User: How can a nanobody grip a loop-rich surface where exposed aromatic rings sit among charged side chains, many of them arginines? The target is a plant 25S rRNA (uridine-N(3))-methyltransferase BMT5-like domain-containing protein.

Target: MGEIFKLDNELGESEKWIQHYSSHHKILLVGEGDFSFAACSAKSFGSADNKVATSLDSKELLMAKYSRAASNLKELEESGCTILHEVDAHTMSQHPMLYSKSFDRIVFNFPHAGFHFNYREHDLFLIQRHQELVRGFLKSAMNMLKENGEIHVTHKTAYPFNRWEIEMLGVGFGLRLVEKVPFYLWHYPGYQNKRGDGSRCDESFPVGVCSSFKFAKK

Starting nanobody: QVQLVETGGGLVQAGGSLRLSCAASGSILFINEMGWFRQAPGKEREFVATITQRGYRTYYADSVKGRFTISRDNGKNMVYLQMHSLKPEDTAIYYCAANDSDYGDSGDYKVYWGQGTQVTVSS

In silico complex, binder last:
Amino acid sequence: MGEIFKLDNELGESEKWIQHYSSHHKILLVGEGDFSFAACSAKSFGSADNKVATSLDSKELLMAKYSRAASNLKELEESGCTILHEVDAHTMSQHPMLYSKSFDRIVFNFPHAGFHFNYREHDLFLIQRHQELVRGFLKSAMNMLKENGEIHVTHKTAYPFNRWEIEMLGVGFGLRLVEKVPFYLWHYPGYQNKRGDGSRCDESFPVGVCSSFKFAKK
Amino acid sequence: QVQLVETGGGLVQAGGSLRLSCAASGSILFINEMGWFRQAPGKEREFVATITQRGYRTYYADSVKGRFTISRDNGKNMVYLQMHSLKPEDTAIYYCAANDSDYGDSGDYKVYWGQGTQVTVSS
Repeated sequence: MGEIFKLDNELGESEKWIQHYSSHHKILLVGEGDFSFAACSAKSFGSADNKVATSLDSKELLMAKYSRAASNLKELEESGCTILHEVDAHTMSQHPMLYSKSFDRIVFNFPHAGFHFNYREHDLFLIQRHQELVRGFLKSAMNMLKENGEIHVTHKTAYPFNRWEIEMLGVGFGLRLVEKVPFYLWHYPGYQNKRGDGSRCDESFPVGVCSSFKFAKK
Repeated sequence: QVQLVETGGGLVQAGGSLRLSCAASGSILFINEMGWFRQAPGKEREFVATITQRGYRTYYADSVKGRFTISRDNGKNMVYLQMHSLKPEDTAIYYCAANDSDYGDSGDYKVYWGQGTQVTVSS
């Protein structure tokens, strides 16, 4: 089924796909860890001139946290990707490099507001903090989305993560859920889902059962 | 490997103000959140206010919203709690805390605590 999308003669170059993402899409990647998802995408497309990859970390902190960050950033730069550091999902639509741009795809993989000391993932207080992050992301992303674009949130769907109610958060902003599809880490060669916080920040976490929630404007 | 030292506690009359400071030292690069907890005699330690390492997002207990303000310096090794409109029920030992917990699956929580500083609010 996916092979039928390999060619697009309208643009004079072969269109390339990795799952839901086309080499021809203008893509904003939000909340990157070690930038391995962006790097995986750039390798699949062969170039990344129309891709913007962002994370909340400063470049200095990123380099201290992740062993592969330097090589991933170098690869992205060589592919023509715009890399932005210290970009907060809550305010990204006001960022000097982003405020005038719109995107075909805006992607946030595994948003997580971090742990609040000894609270656990099932505690309502912590779930509410995660929901506030997702709300802030959706609000900003709506202001940056092309009319026929999509916002993608990839999220674990087993308990207690199902209690984040991702679909309801999107509907609450007047978005519609276009599709909810299973997410498989092996579909993205080289992507490593990093813990991202604390002294084990460079270790992967198990994704378990998870889905990509695809939202569009009405 | 993280050490926290609180200062600024003391005795103050109801309606008064105090500013607490916390100096962090050691392996602080990976601390993701810092803040203040308090413990009154005979009660459990309770959350007061926290501030994140990145984005400077703040969180407050309902009992202190609008009266207390948490902040940190750009070097990220000092955290402050500005307290206004103090009430006798704010009387407690105030502890600085630093969170090195990760997005983990097995409870690898590492929270560093200061020694505490006494705040006493007279009626």

Expert: It must cover the rings while finding partners for the polar groups. All structures and outcomes here come from computation, with no assay behind them. Numbering is sequential along each chain. Mutated residues are the binder's, and the residues they touch are the target's. Each variant is compared with the reference, the best design so far.

User: What does D102->S/G104->Y/Y109->R/V111->I do in CDR3? D102 pairs with R195 and R200, G104 grazes F115 and R195, Y109 rests on N118 and R120, and V111 on F117.

Expert: Predicted affinity increases sharply, making this the reference. S102 hydrogen-bonds to the D197 and R200 backbone, and R109 to that of F117 and Y119. Y104 packs against H112, K156, F161 and F205, while I111 stays on F117. Added burial and backbone bonding probably outweigh the lost salt bridges, though no mutation is isolated.

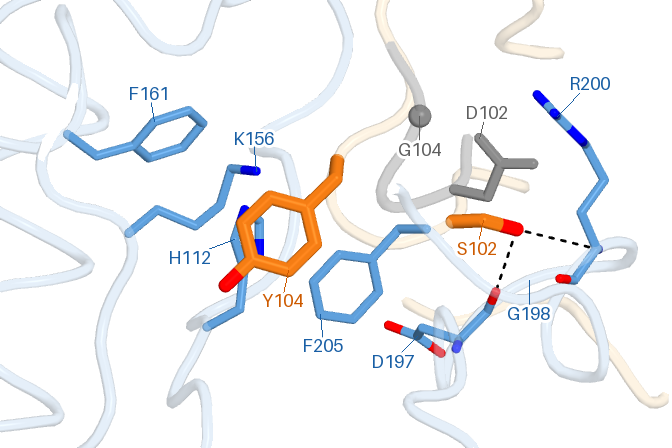
D102->S/G104->Y (old side chains gray, new orange) near target H112, F161, D197 and R200 (blue). Throughout, dashed lines are the polar contacts of just the one model drawn; the text goes by what most predictions agree on, which may be fewer bonds.

User: And S102->Q/I111->W, replacing that backbone-bonding serine and the isoleucine on F117?

Expert: It is predicted to bind far worse. No reliable pose emerges, so crowding by the larger side chains is only a guess.

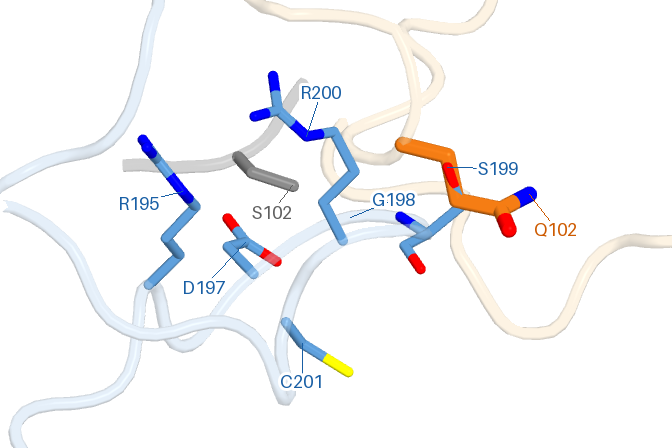
S102->Q laid onto the earlier design's pose, near target R195, D197 and R200.

User: G55->R/S102->N/I111->L changes the same pair, plus a CDR2 glycine grazing L56 and D88.

Expert: This underperforms badly in silico. R55 gains a salt bridge to D88 and L111 keeps F117, but N102 trades serine's backbone bonds for a bond to R195. Binder Y103 and Y104 lose their backbone bonds to R195, suggesting a displaced loop.

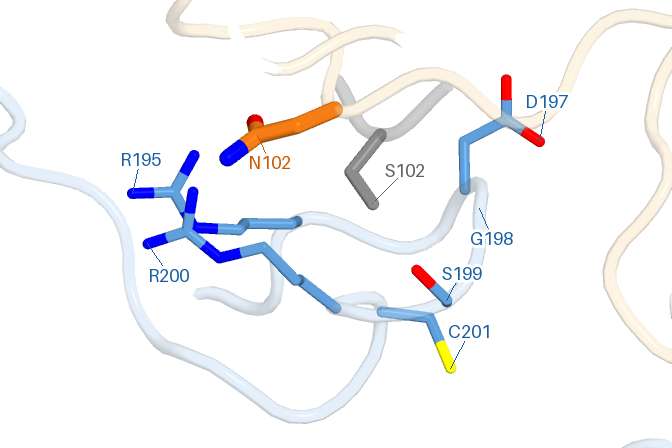
S102->N near target R195, D197 and R200.

User: What about Y103->F/Y104->F? Y103 lies against H112, G114 and R195 through D197, and Y104 against H112, K156, F161 and F205.

Expert: Predicted affinity is essentially unchanged, and the reference stays. Packing and backbone bonds persist, with F104 also reaching F110, so both hydroxyls seem dispensable.

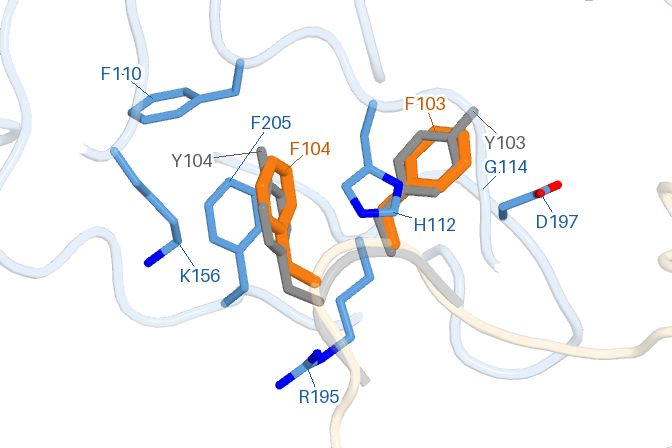
Y103->F/Y104->F near target F110, H112, R195 and F205.

User: Y103->K/S106->D replaces that same Y103 and a serine with no steady contact.

Expert: The pair is predicted to strengthen binding and is carried forward. K103 keeps much of the packing and hydrogen-bonds to the H112 backbone, while D106 only brushes F115 and E121. Lysine may suit this spot by combining a greasy stem with a bond-donating tip.

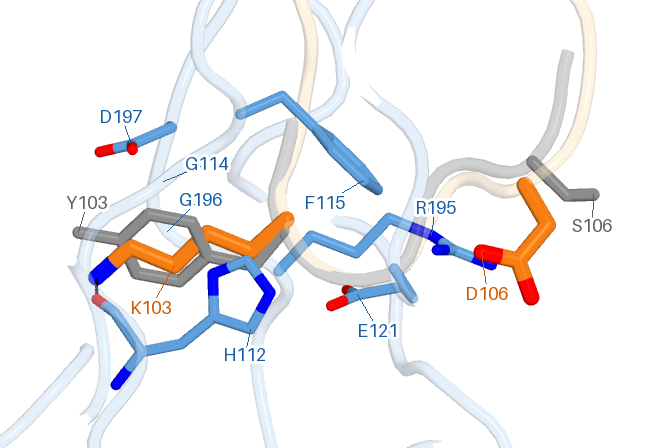
Y103->K/S106->D near target H112, F115, E121 and D197.

User: How about N99->L/D100->N? N99 bonds to the F115 backbone and touches F117, and D100 bonds to S199.

Expert: It outperforms the reference in silico and replaces it. L99 packs on F115 and F117, and N100 retains the S199 bonds. Covering these rings plausibly repays the lost hydrogen bond.

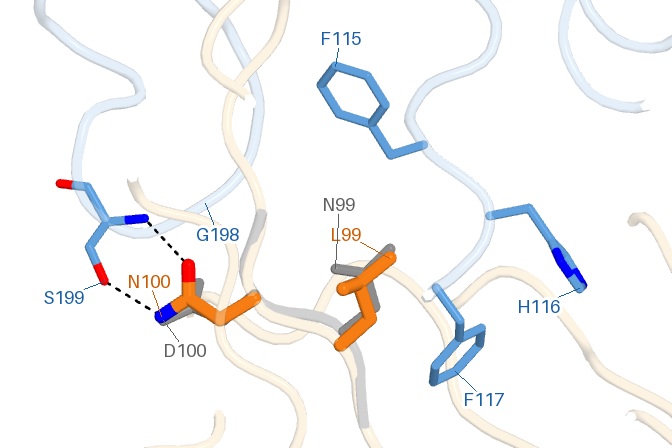
N99->L/D100->N near target F115, F117 and S199.

User: Consider S102->Y/D105->E/D108->N. S102 bonds to the D197 and R200 backbone, and both aspartates pair with R200.

Expert: Predicted affinity decreases steeply. Y102 merely packs on R200, E105 switches to R195, and N108 has no steady partner. Losing the polar network around R200 is the likely cost.

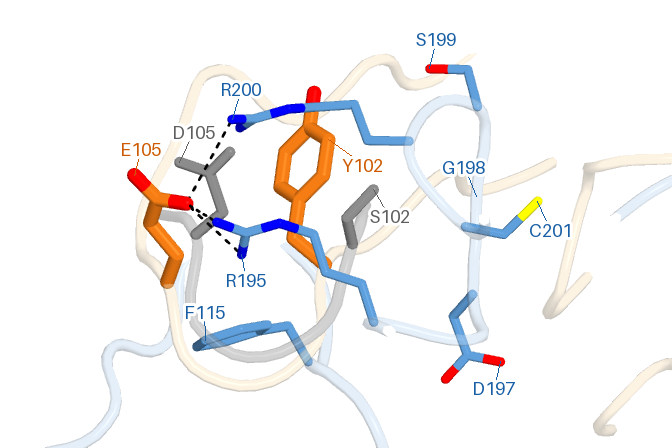
S102->Y/D105->E near target R195, D197 and R200.

User: And R54->Y/G55->L/K103->H? In CDR2, R54 pairs with D57 and D197, and G55 grazes L56 and D88. K103 lies against H112, R195 and D197.

Expert: This is predicted to bind worse. Y54 packs on L56 and L61, L55 on L56 and D88, and H103 adds backbone bonding with R195. These apparently cannot replace the arginine's salt bridges.

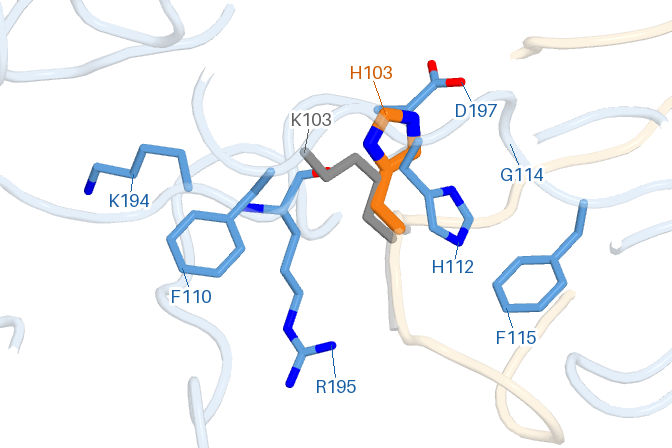
K103->H near target H112, R195 and D197.

User: What of M34->E/S101->A/G107->D? M34 in CDR1 skims F117, S101 touches F115 and bonds backbone to backbone with G198, and G107 has no steady contact.

Expert: Predicted affinity increases, giving a new reference. D107 forms a salt bridge with R120, and binder D106 now bonds to the E121 backbone. E34 still skims F117, and A101 keeps F115 but loses the G198 bond. The new charge pair may explain the gain.

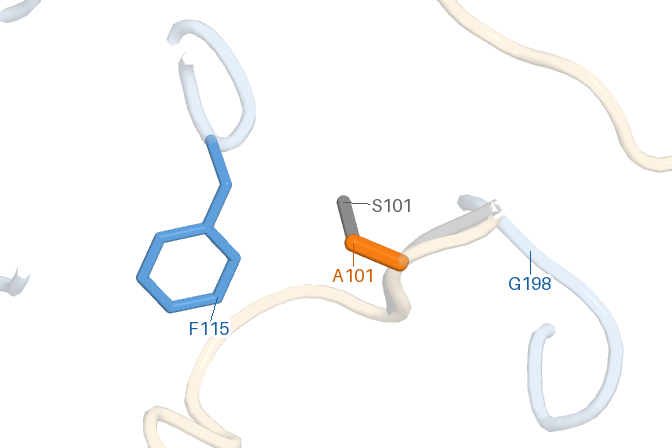
S101->A near target F115 and G198.

User: In T52->N/R109->S, T52 of CDR2 grazes R129, while R109 packs on F115 and bonds to the F117 and Y119 backbone.

Expert: The variant is predicted to weaken binding greatly. Neither replacement holds a steady contact, and serine is probably too short to reach arginine's partners.

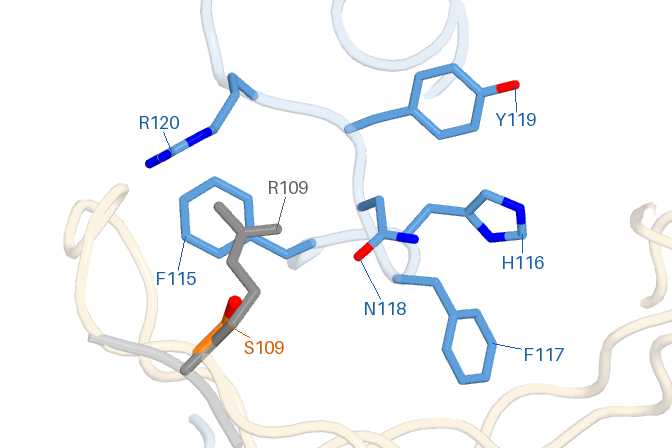
R109->S near target F115, F117 and Y119.

User: How does G55->Q/Y104->D/D106->R fare? G55 grazes L56 and D88, Y104 sits against H112, K156, F161 and F205, and D106 touches F115, R120 and E121.

Expert: It is predicted to bind much worse, although Q55 bonds to D88. D104 loses the ring's packing, and R106 has only a backbone bond to R120. Putting a small acid in an aromatic niche is probably costly.

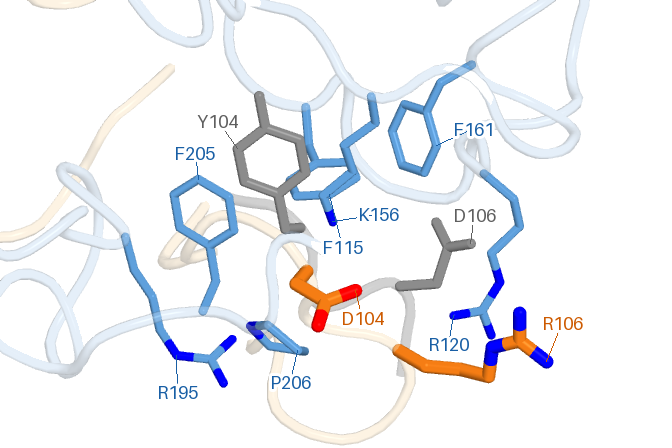
Y104->D/D106->R near target R120, K156, F161 and F205.

User: And D106->I/R109->Y? D106 bonds to the E121 backbone, and R109 to that of F117 and Y119.

Expert: Predicted affinity decreases markedly. I106 only brushes F115 and R120, and Y109 rests on R120. Those backbone bonds all vanish, which likely accounts for the drop.

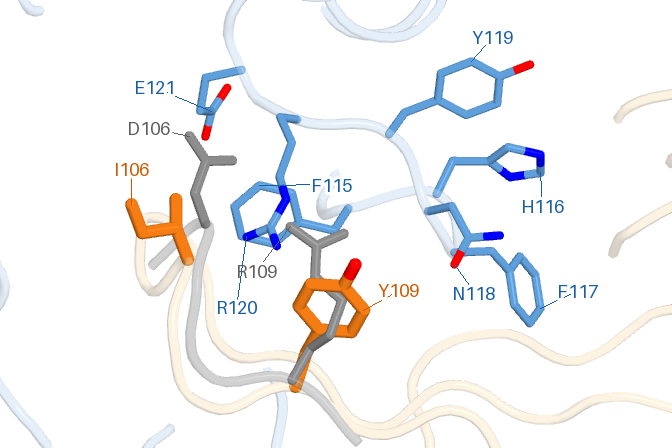
D106->I/R109->Y near target F117, Y119, R120 and E121.

User: N100->D/A101->S/K103->S/R109->Y also changes R109. N100 bonds to S199, A101 touches F115, and K103 bonds to the H112 backbone.

Expert: In silico, it underperforms by a wide margin. D100 and S101 keep those partners. S103 bonds to H112 and R195 but packs less, and Y109 bonds to the N118 backbone instead of arginine's partners. Binder D107 also loses its salt bridge to R120, so several losses probably add up.

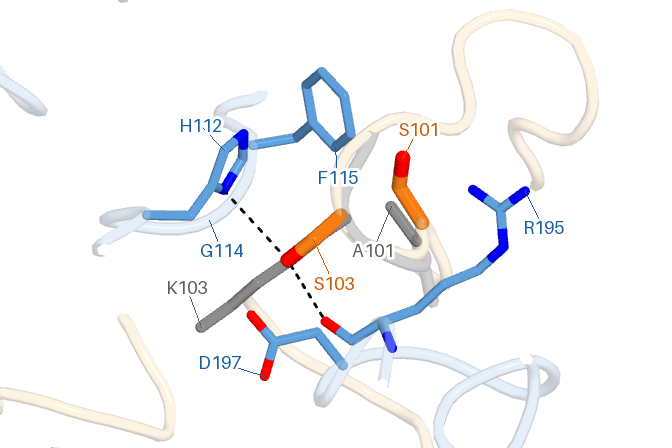
A101->S/K103->S near target H112, F115 and R195.

User: What about F30->R/E34->D/R54->N/L99->G? F30 in CDR1 covers G198, S199 and C201, E34 skims F117, R54 pairs with D57 and D197, and L99 covers F115 through F117.

Expert: This is predicted to weaken binding severely. R30 keeps the packing and bonds to the A64 backbone, and D34 still skims F117. However, N54 touches only L56, and G99 hardly reaches F117. Lost salt bridges and uncovered rings are the likely causes.

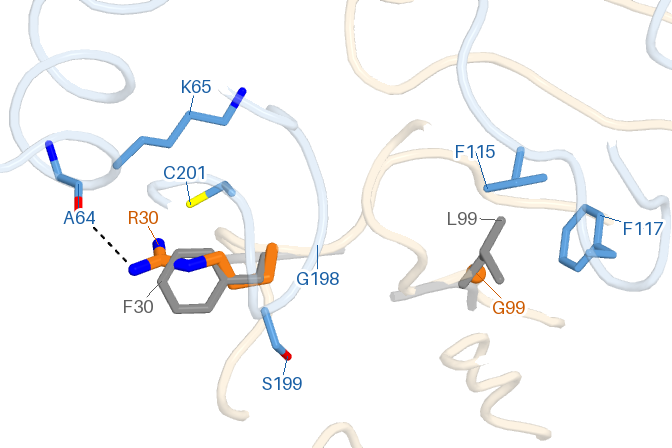
F30->R/L99->G near target A64, F115, F117 and S199.

User: And N32->L/R54->S/R57->P/R109->W? N32 in CDR1 touches D197, R54 pairs with D57 and D197, R57 in CDR2 bonds to H90, and R109 to the F117 and Y119 backbone.

Expert: It is predicted to bind far worse. L32 adds F115, P57 touches R129, and W109 spreads over F115 and F117 through R120, while S54 loses contact. Extra packing seemingly cannot replace the arginines' polar bonds.

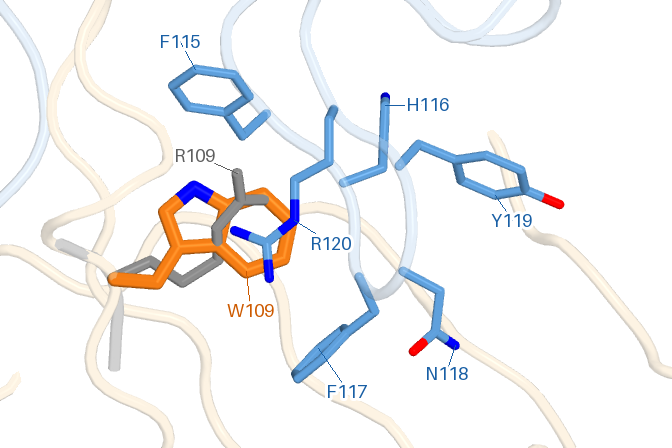
R109->W near target F115, F117, Y119 and R120.

User: Which design comes out best, and what does this target want?

Expert: The reference reached with M34->E/S101->A/G107->D has a confidently modelled interface and is predicted to bind far better than the start.

Best design: QVQLVETGGGLVQAGGSLRLSCAASGSILFINEEGWFRQAPGKEREFVATITQRGYRTYYADSVKGRFTISRDNGKNMVYLQMHSLKPEDTAIYYCAALNASKYDDDDRKIYWGQGTQVTVSS

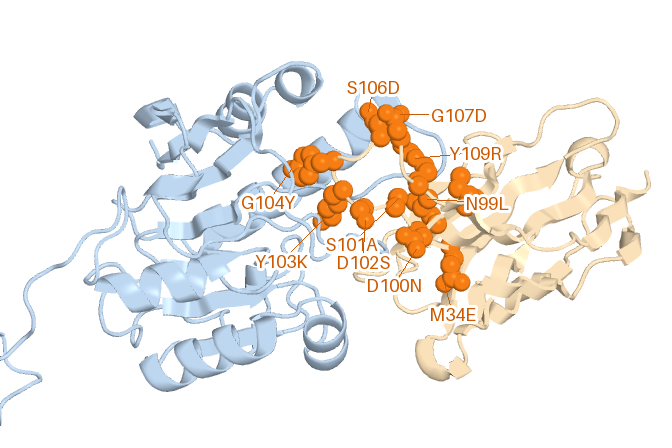
The whole final complex, with the target pale blue, the binder pale orange and side chains that differ from the start as orange spheres.

The predictions favor a CDR3 that combines packing with hydrogen bonds to the target's backbone, though mutations came in groups, so individual roles are inferred. They favor hydrophobic binder residues at 99 and 111 over target F117, with tyrosine or phenylalanine at 104 beside F161 and F205. Small S102, long K103 and R109 supply backbone bonds. Aspartates at 105, 107 and 108 meet target R200 and R120, while R54 in CDR2 meets D57 and D197.

They disfavor larger residues at 102, an acid at 104, glycine at 99, and trading R54 or R109 for neutral side chains, even ones that pack well.